The target is an exosome protein from unclassified Candidatus Bathyarchaeota.

Target sequence: MNEMPLGKVVSIELSAIAHATENLEAVEKAMRNILPFEICESKQFTRRYLKGHHGNPITTLNLNIIKKDETKLILENLFQLMDQIDKEKLILEFENFLDDKENLYIRLDKQEAFGGKFTITSKDPVRLKIKTEMWHPTPQKVRVIFDRLGMSE

Starting minibinder sequence: NKEKEKEAYEQFVKRAASVMKVFEKRFALGFKRLLKRIPGKDPEEAEKLLEKFEKLMAAMFAQLMANFAKEYEKFKKKAEKAQ

Co-folded model of the target and the binder:
């Protein structure tokens, strides 16, 4: 059989909501803590000011990372810092973290991330949307990419 | 009461240890990466990388100490009320 091209991560989008009662700079710090020391100061977050449910003001914070070396470094750093319990959940339930286009979603607790600790949550998270590119994508092929980045270590 | 005082002390120790553990983990992993990258760089690039690491760790340590001081004051107030 011919060697198949290895899939790769092509982008990471970080996003979070800063509610009207939250400190915007604190939410931004929580997101910036996900970035390793080599790049964290150089990145600028985009802010959008919106009205949320019931008309209360909210701010969305976004950052899109498209450089290959930076996406690799972010993910390797994240998997090294995550608690083993959260990594086990990600591994055991891996397909539940994928959408129908095989993008991987990792949702981290904003409060814990502010302190530099990365815990998986479903409630009001910092969301990482991680896009991959590969020939004939399947969850199994996506899994291989993240295993090589240290998800299973 | 003595049960509440013991509980407050244990909670303080647990919180302090948790914060320190986060710092230690981030320092250890970042430092390992720093050591691997420095040999391949010229001195000026190596110095910039060291400075980035130092700035991050100093900021995290300052926050650690501020949080520790706050938690210690909360513990002191709880211990005084338990008497």
């Amino acid at each position: 059989m011919n060697e198949m091209p290895l899939g790769k991560v092509v982008s990471i989008e970080l996003s979070a909501i800063a509610h009207a009662t939250e400190n915007l700079e604190a939410v931004e710090k929580a997101m910036r803590n996900i970035l390793p020391f080599e790049i964290c100061e150089s990145k600028q977050f985009t802010r959008r000011y919106l009205k949320g449910h019931h008309g209360n003001p909210i701010t969305t914070l976004n950052l899109n990372i498209i450089k290959k070396d930076e996406t690799k470094l972010i993910l390797e750093n994240l998997f090294q810092l995550m608690d083993q319990i959260d990594k086990e959940k990600l591994i055991l339930e891996f397909e539940n973290f994928l959408d129908d286009k095989e993008n991987l979603y990792i949702r981290l607790d904003k409060q814990e991330a502010f302190g530099g600790k990365f815990t998986i949550t479903s409630k009001d998270p910092v969301r990482l949307k991680i896009k991959t590119e590969m020939w004939h994508p399947t969850p199994q092929k996506v899994r291989v990419i993240f295993d090589r980045l240290g998800m299973s270590e | 009461n003595k049960e509440k005082e013991k509980e407050a002390y244990e909670q303080f120790v647990k919180r302090a240890a948790s914060v320190m553990k986060v710092f230690e983990k981030r320092f250890a992993l970042g430092f390992k990466r720093l050591l691997k990258r420095i040999p391949g760089k010229d001195p000026e690039e190596a110095e910039k990388l060291l400075e980035k690491f130092e700035k991050l760790m100093a900021a995290m340590f300052a926050q650690l100490m501020a949080n520790f001081a706050k938690e210690y004051e909360k513990f002191k107030k709880k211990a005084e009320k338990a008497q």

All structures and binding effects described here are computed rather than measured.

## Trial 1: Met60Leu

Met60, on the binder's second helix, has no lasting contact with the target. The binder bearing Met60Leu is predicted to stick about as well as the starting design, which remains the best design so far. Leu60 only grazes target Gly115, while binder Gln63 gains a hydrogen bond to the backbone of target Phe114. The position seems too peripheral for this exchange of hydrophobic side chains to matter.

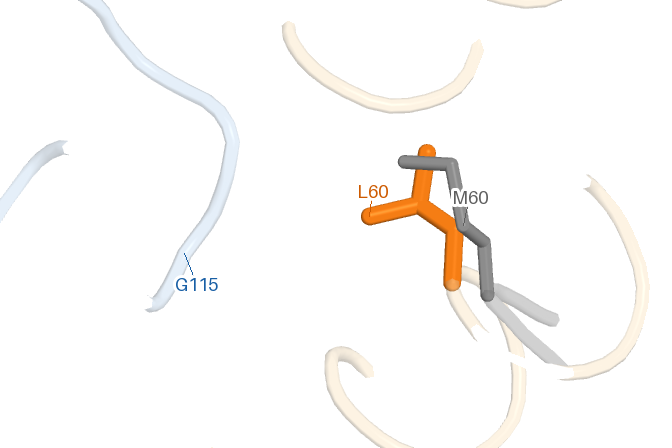
Met60Leu beside target Gly115, with the old side chain in gray, the new one in orange and the target in blue. Each close-up shows one of several predicted models, with close polar atoms joined by dashes; a bond that most other predictions lack is treated as absent in the text.

## Trial 2: Phe53Leu

Binder Phe53, on the second helix, rests against target Phe37. Predicted affinity after Phe53Leu stands below that of the best design so far, and the mutation is dropped. The variant cannot be placed reliably on the target, so its contacts are unknown. Leucine is still hydrophobic, which suggests that the size or flat face of the ring matters.

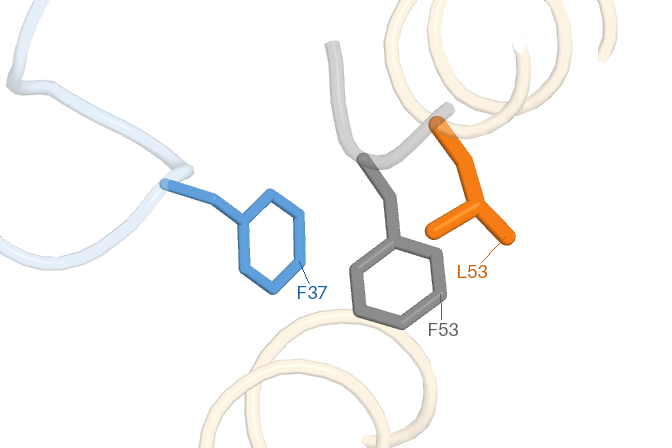
Phe53Leu beside target Phe37, with the variant laid onto the earlier design's pose.

## Trial 3: Phe53His

Histidine offers a smaller, more polar ring where binder Phe53 meets target Phe37. For Phe53His, the model expects binding to fall, and phenylalanine stays. No dependable bound arrangement emerges. Taken with the leucine result, this implies that the position needs a side chain both large and nonpolar, since neither hydrophobicity nor a ring suffices alone.

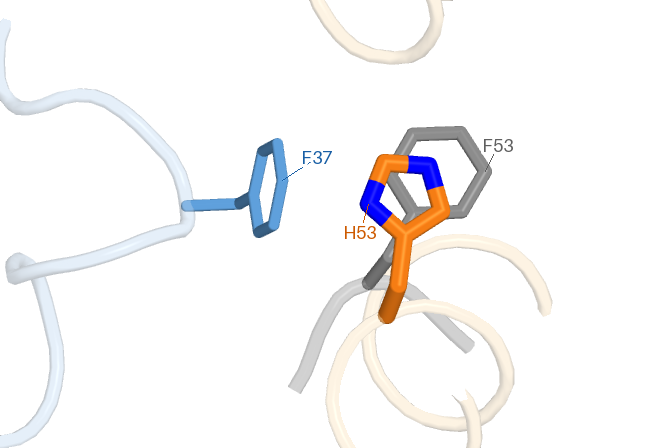
Phe53His and target Phe37, with the variant superimposed on the earlier pose.

## Trial 4: Arg33His

Arg33, on the binder's first helix, forms a salt bridge with target Glu38, lies against Leu73 and hydrogen-bonds to Asn77. Arg33His greatly weakens predicted binding and is discarded. The modelled complex is too uncertain to read. Histidine is short and mostly uncharged at neutral pH, so it probably cannot reproduce arginine's combination of reach, charge and hydrogen bonding.

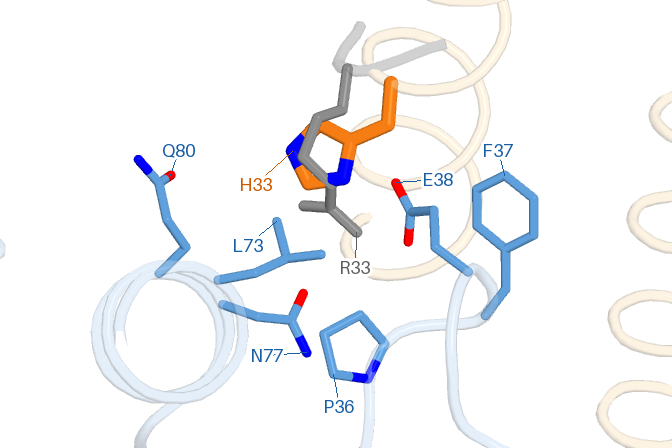
Arg33His among target residues including Glu38, Leu73 and Asn77.

## Trial 5: Arg26Lys

Binder Arg26, on the first helix, hydrogen-bonds to the backbone of target Asn33 and touches Leu81. Compared with the best design so far, Arg26Lys is computed to be about equivalent and is not adopted.

Lys26 bonds instead to the backbone of target Arg32 and leans on Asn33 and Phe37, and the binder shifts. Its Phe27 and Met60 now reach target Phe37, with Met60 also meeting target Cys40. In exchange, binder Val22 leaves target Gly116 and Lys117, and binder Lys25 loses its hydrogen bond to the backbone of target Leu81. The gains and losses appear to cancel.

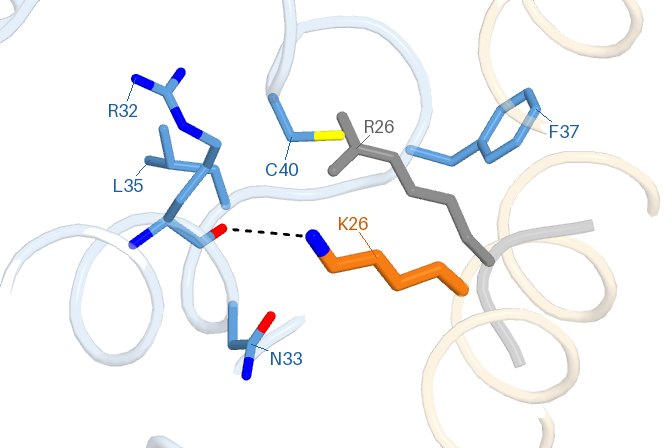
Arg26Lys near target Arg32, Asn33 and Phe37, with the old binder laid onto the new pose.

## Trial 6: Lys55Arg

Lys55, on the binder's second helix, only brushes target Glu41. The binder bearing Lys55Arg is expected to hold the target about as well as the best design so far, so lysine is retained. Arg55 forms a salt bridge with that glutamate, which binder Leu56 now also touches, but binder Lys25 loses its bond to the backbone of target Leu81. That loss may offset the gain, or competition from water may leave the ion pair worth little.

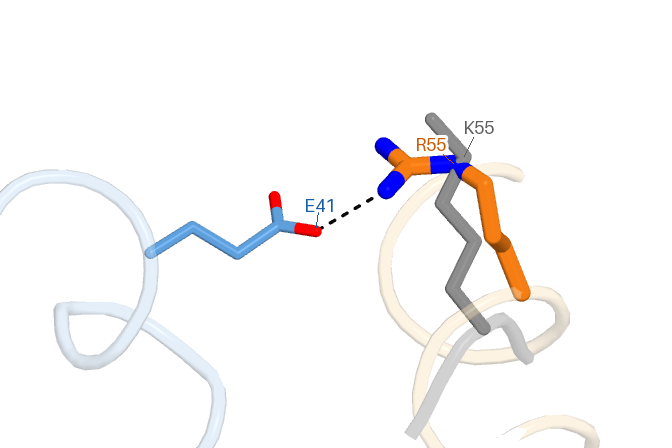
Lys55Arg beside target Glu41.

## Trial 7: Leu34Val

Binder Leu34 contacts target Phe37 from the first helix. Modelled affinity after Leu34Val lies below that of the best design so far, and leucine stays. The variant has no trustworthy placement from which to read contacts. Valine is shorter and may fail to reach the ring, and its branching next to the backbone also suits a helix less well.

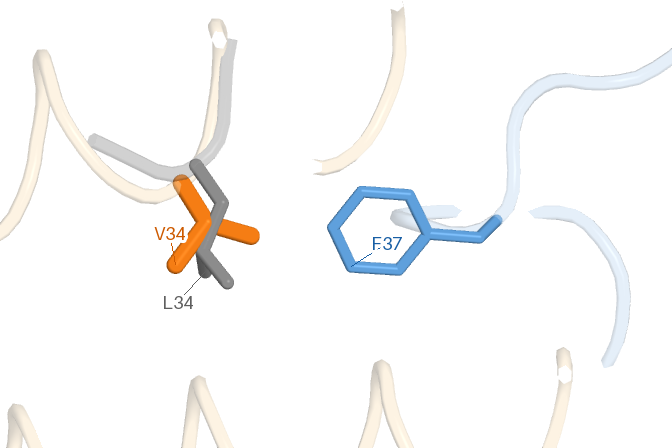
Leu34Val beside target Phe37.

## Trial 8: Gln63Met

Gln63, on the binder's second helix, hydrogen-bonds to target Lys29. For Gln63Met, the model expects binding to hold roughly steady, and the mutation is not carried forward. Met63 lies against target Lys29 and Phe114, apparently replacing a polar interaction with nonpolar packing of similar value.

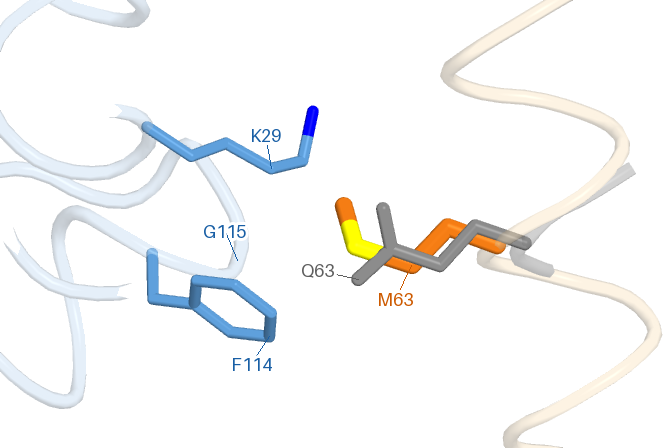
Gln63Met with target Lys29, Phe114 and Gly115.

## Trial 9: Arg33Ile

Isoleucine puts a branched hydrocarbon where binder Arg33 engages target Glu38, Leu73 and Asn77. Arg33Ile is predicted to weaken binding severely and is set aside. How this variant would sit on the target is unresolved. Isoleucine could in principle pack against a leucine, but it offers neither a charge nor a side-chain hydrogen bond. As with histidine, the likely cost is the loss of a long, positively charged side chain.

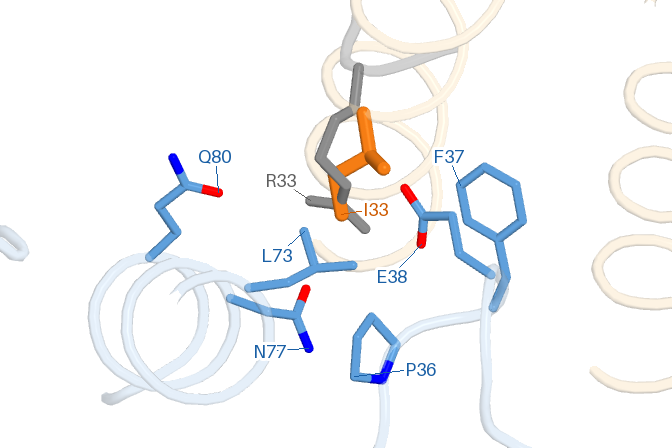
Arg33Ile laid onto the earlier design's pose, near target Glu38, Leu73 and Asn77.

## Trial 10: Leu56Val

Binder Leu56, on the second helix, sits against target Phe37. Set against the best design so far, Leu56Val is computed to bind better, and it is carried forward. Val56 keeps that contact and adds target Cys40, although binder Lys25 loses its hydrogen bond to the backbone of target Leu81. The more compact side chain may let the helix settle more snugly here. The same substitution lowers predicted binding at position 34, so two residues touching one ring can have different requirements.

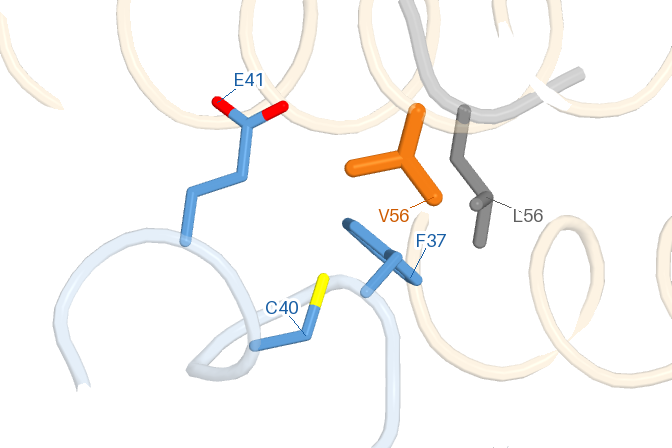
Leu56Val with target Phe37, Cys40 and Glu41.

## Trial 11: Leu49Met

Leu49, on the binder's second helix, also adjoins target Phe37. The binder bearing Leu49Met is predicted to stick about as well as the best design so far, which now contains Val56, and the mutation is not kept. Met49 makes only glancing contact with the ring, suggesting that close packing from this position contributes little.

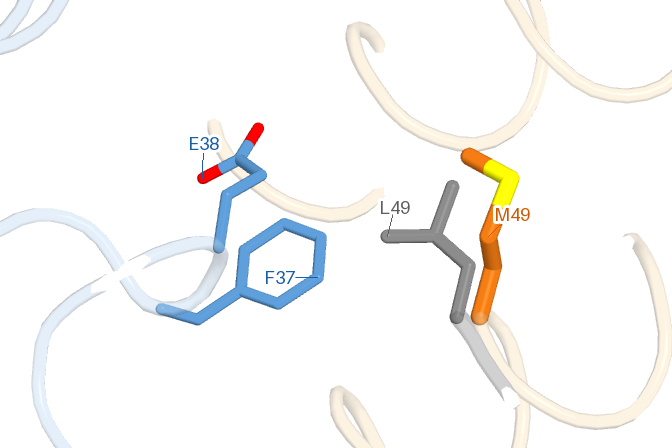
Leu49Met near target Phe37 and Glu38.

## Trial 12: Leu49Val

Valine shortens the side chain with which binder Leu49 meets target Phe37. Expected affinity after Leu49Val is roughly level with that of the best design so far, so leucine remains. Val49 still reaches the ring, and binder Arg26 gains packing against target Asn33. Position 49 appears to tolerate several hydrophobic shapes.

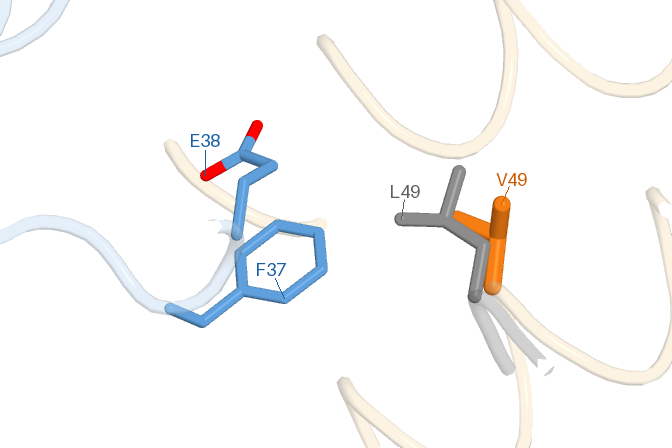
Leu49Val near target Phe37 and Glu38.

## Trial 13: Leu29Phe

Binder Leu29, on the first helix, lies against target Gln80 and Leu81. Leu29Phe leaves predicted binding essentially unchanged and is not adopted. Phe29 touches the same pair, but binder Lys25 loses its packing against target Leu81 and a hydrogen bond to the backbone of Gln80, while binder Arg26 parts from target Gly116. The larger ring may supply enough contact to make up for what its neighbours lose.

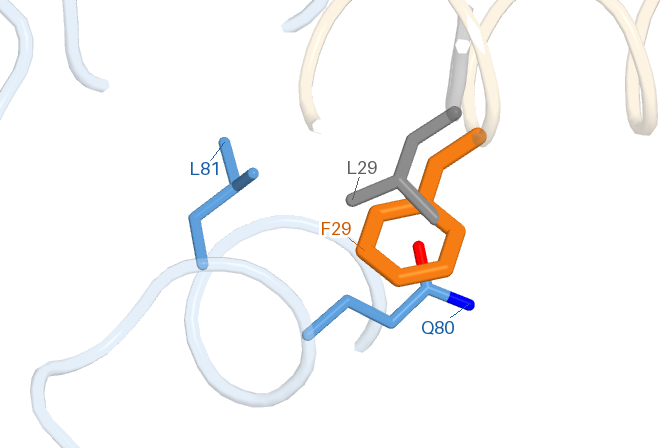
Leu29Phe beside target Gln80 and Leu81.

## Trial 14: Leu29Val

Valine places a smaller side chain where binder Leu29 meets target Gln80 and Leu81. Relative to the best design so far, Leu29Val gives better computed binding, and it is kept alongside Leu56Val.

Val29 preserves both contacts. Binder Arg26 gains packing against target Asn33, as does binder Arg33 against target Asn77, and the hydrogen bond from binder Lys25 moves from the backbone of target Gln80 to that of Leu81. Valine plausibly lets its neighbours fit more closely. Because phenylalanine is tolerated, the benefit seems to reflect this particular fit more than a general penalty on size.

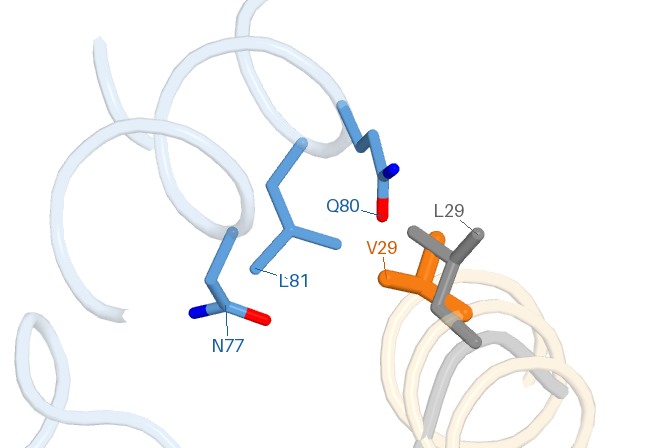
Leu29Val with target Asn77, Gln80 and Leu81.

## Trial 15: Val19Ala

Val19, on the binder's first helix, makes no persistent contact with the target. For Val19Ala, the model expects binding to rise, and the mutation joins the two already kept. Ala19 likewise stays clear of the target, and binder Arg26 loses its hydrogen bond to the backbone of target Asn33. The contacts do not explain the gain. Alanine favours helices more than valine does, so an effect on the binder's own fold is possible.

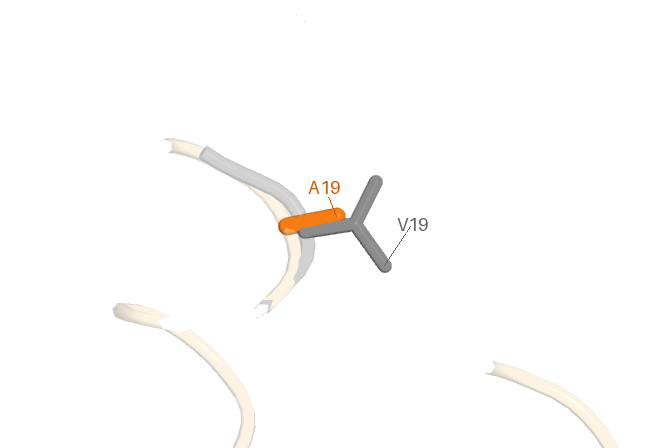
Val19Ala, with no target residue close enough to be drawn.

## Trial 16: Ile38Ala

Binder Ile38, on the first helix, has no stable partner on the target. Ile38Ala leaves modelled binding about where it stands in the best design so far, and isoleucine is retained. Ala38 finds no steady partner either, and binder Leu34 loses contact with target Phe37. The contacts do not show why this loss is tolerated, which cautions against attributing the Leu34Val result to reach alone.

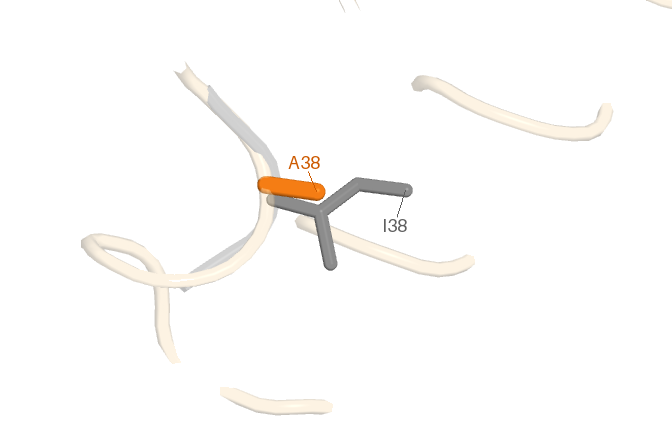
Ile38Ala, with no target residue near enough to appear.

## The resulting design

The best design overall carries Val19Ala+Leu29Val+Leu56Val. It is predicted to bind far better than the starting design, and its interface is modelled with confidence.

Final sequence: NKEKEKEAYEQFVKRAASAMKVFEKRFAVGFKRLLKRIPGKDPEEAEKLLEKFEKVMAAMFAQLMANFAKEYEKFKKKAEKAQ

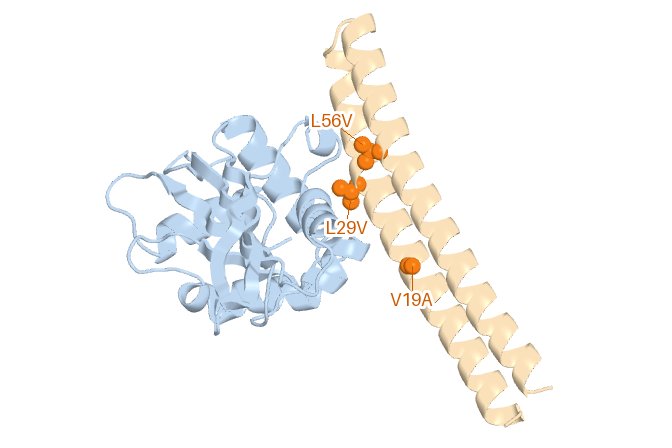
The whole final complex, with the target in pale blue, the binder in pale orange and the side chains changed by Val19Ala+Leu29Val+Leu56Val as orange spheres.

The predictions favour a binder that surrounds target Phe37 with hydrophobic side chains from positions 34, 49, 53 and 56. Among the residues tried, they prefer phenylalanine at 53, leucine at 34 and valine at 56, which in the final design also touches target Cys40 and Glu41. Position 49 accepts leucine, methionine or valine. The strongest preference is for arginine at binder position 33, which spans target Glu38, Leu73 and Asn77. Around it, binder Arg37 and Lys55 form salt bridges with target Glu38 and Glu41 respectively, and binder Lys52 bonds to the backbone of target Glu38, although positions 37 and 52 are untested.

Along the first helix, the predictions favour valine at 29, against target Gln80 and Leu81, and alanine at 19, outside the interface. Binder Val22 covers target Gly116 and Lys117, binder Lys25 pairs with target Asp83, and binder Arg26 hydrogen-bonds to target Asn33. The substitutions tried at binder positions 26, 38, 55, 60 and 63 make little predicted difference. Those to avoid are leucine or histidine at 53, valine at 34 and, above all, a shorter, uncharged side chain at 33.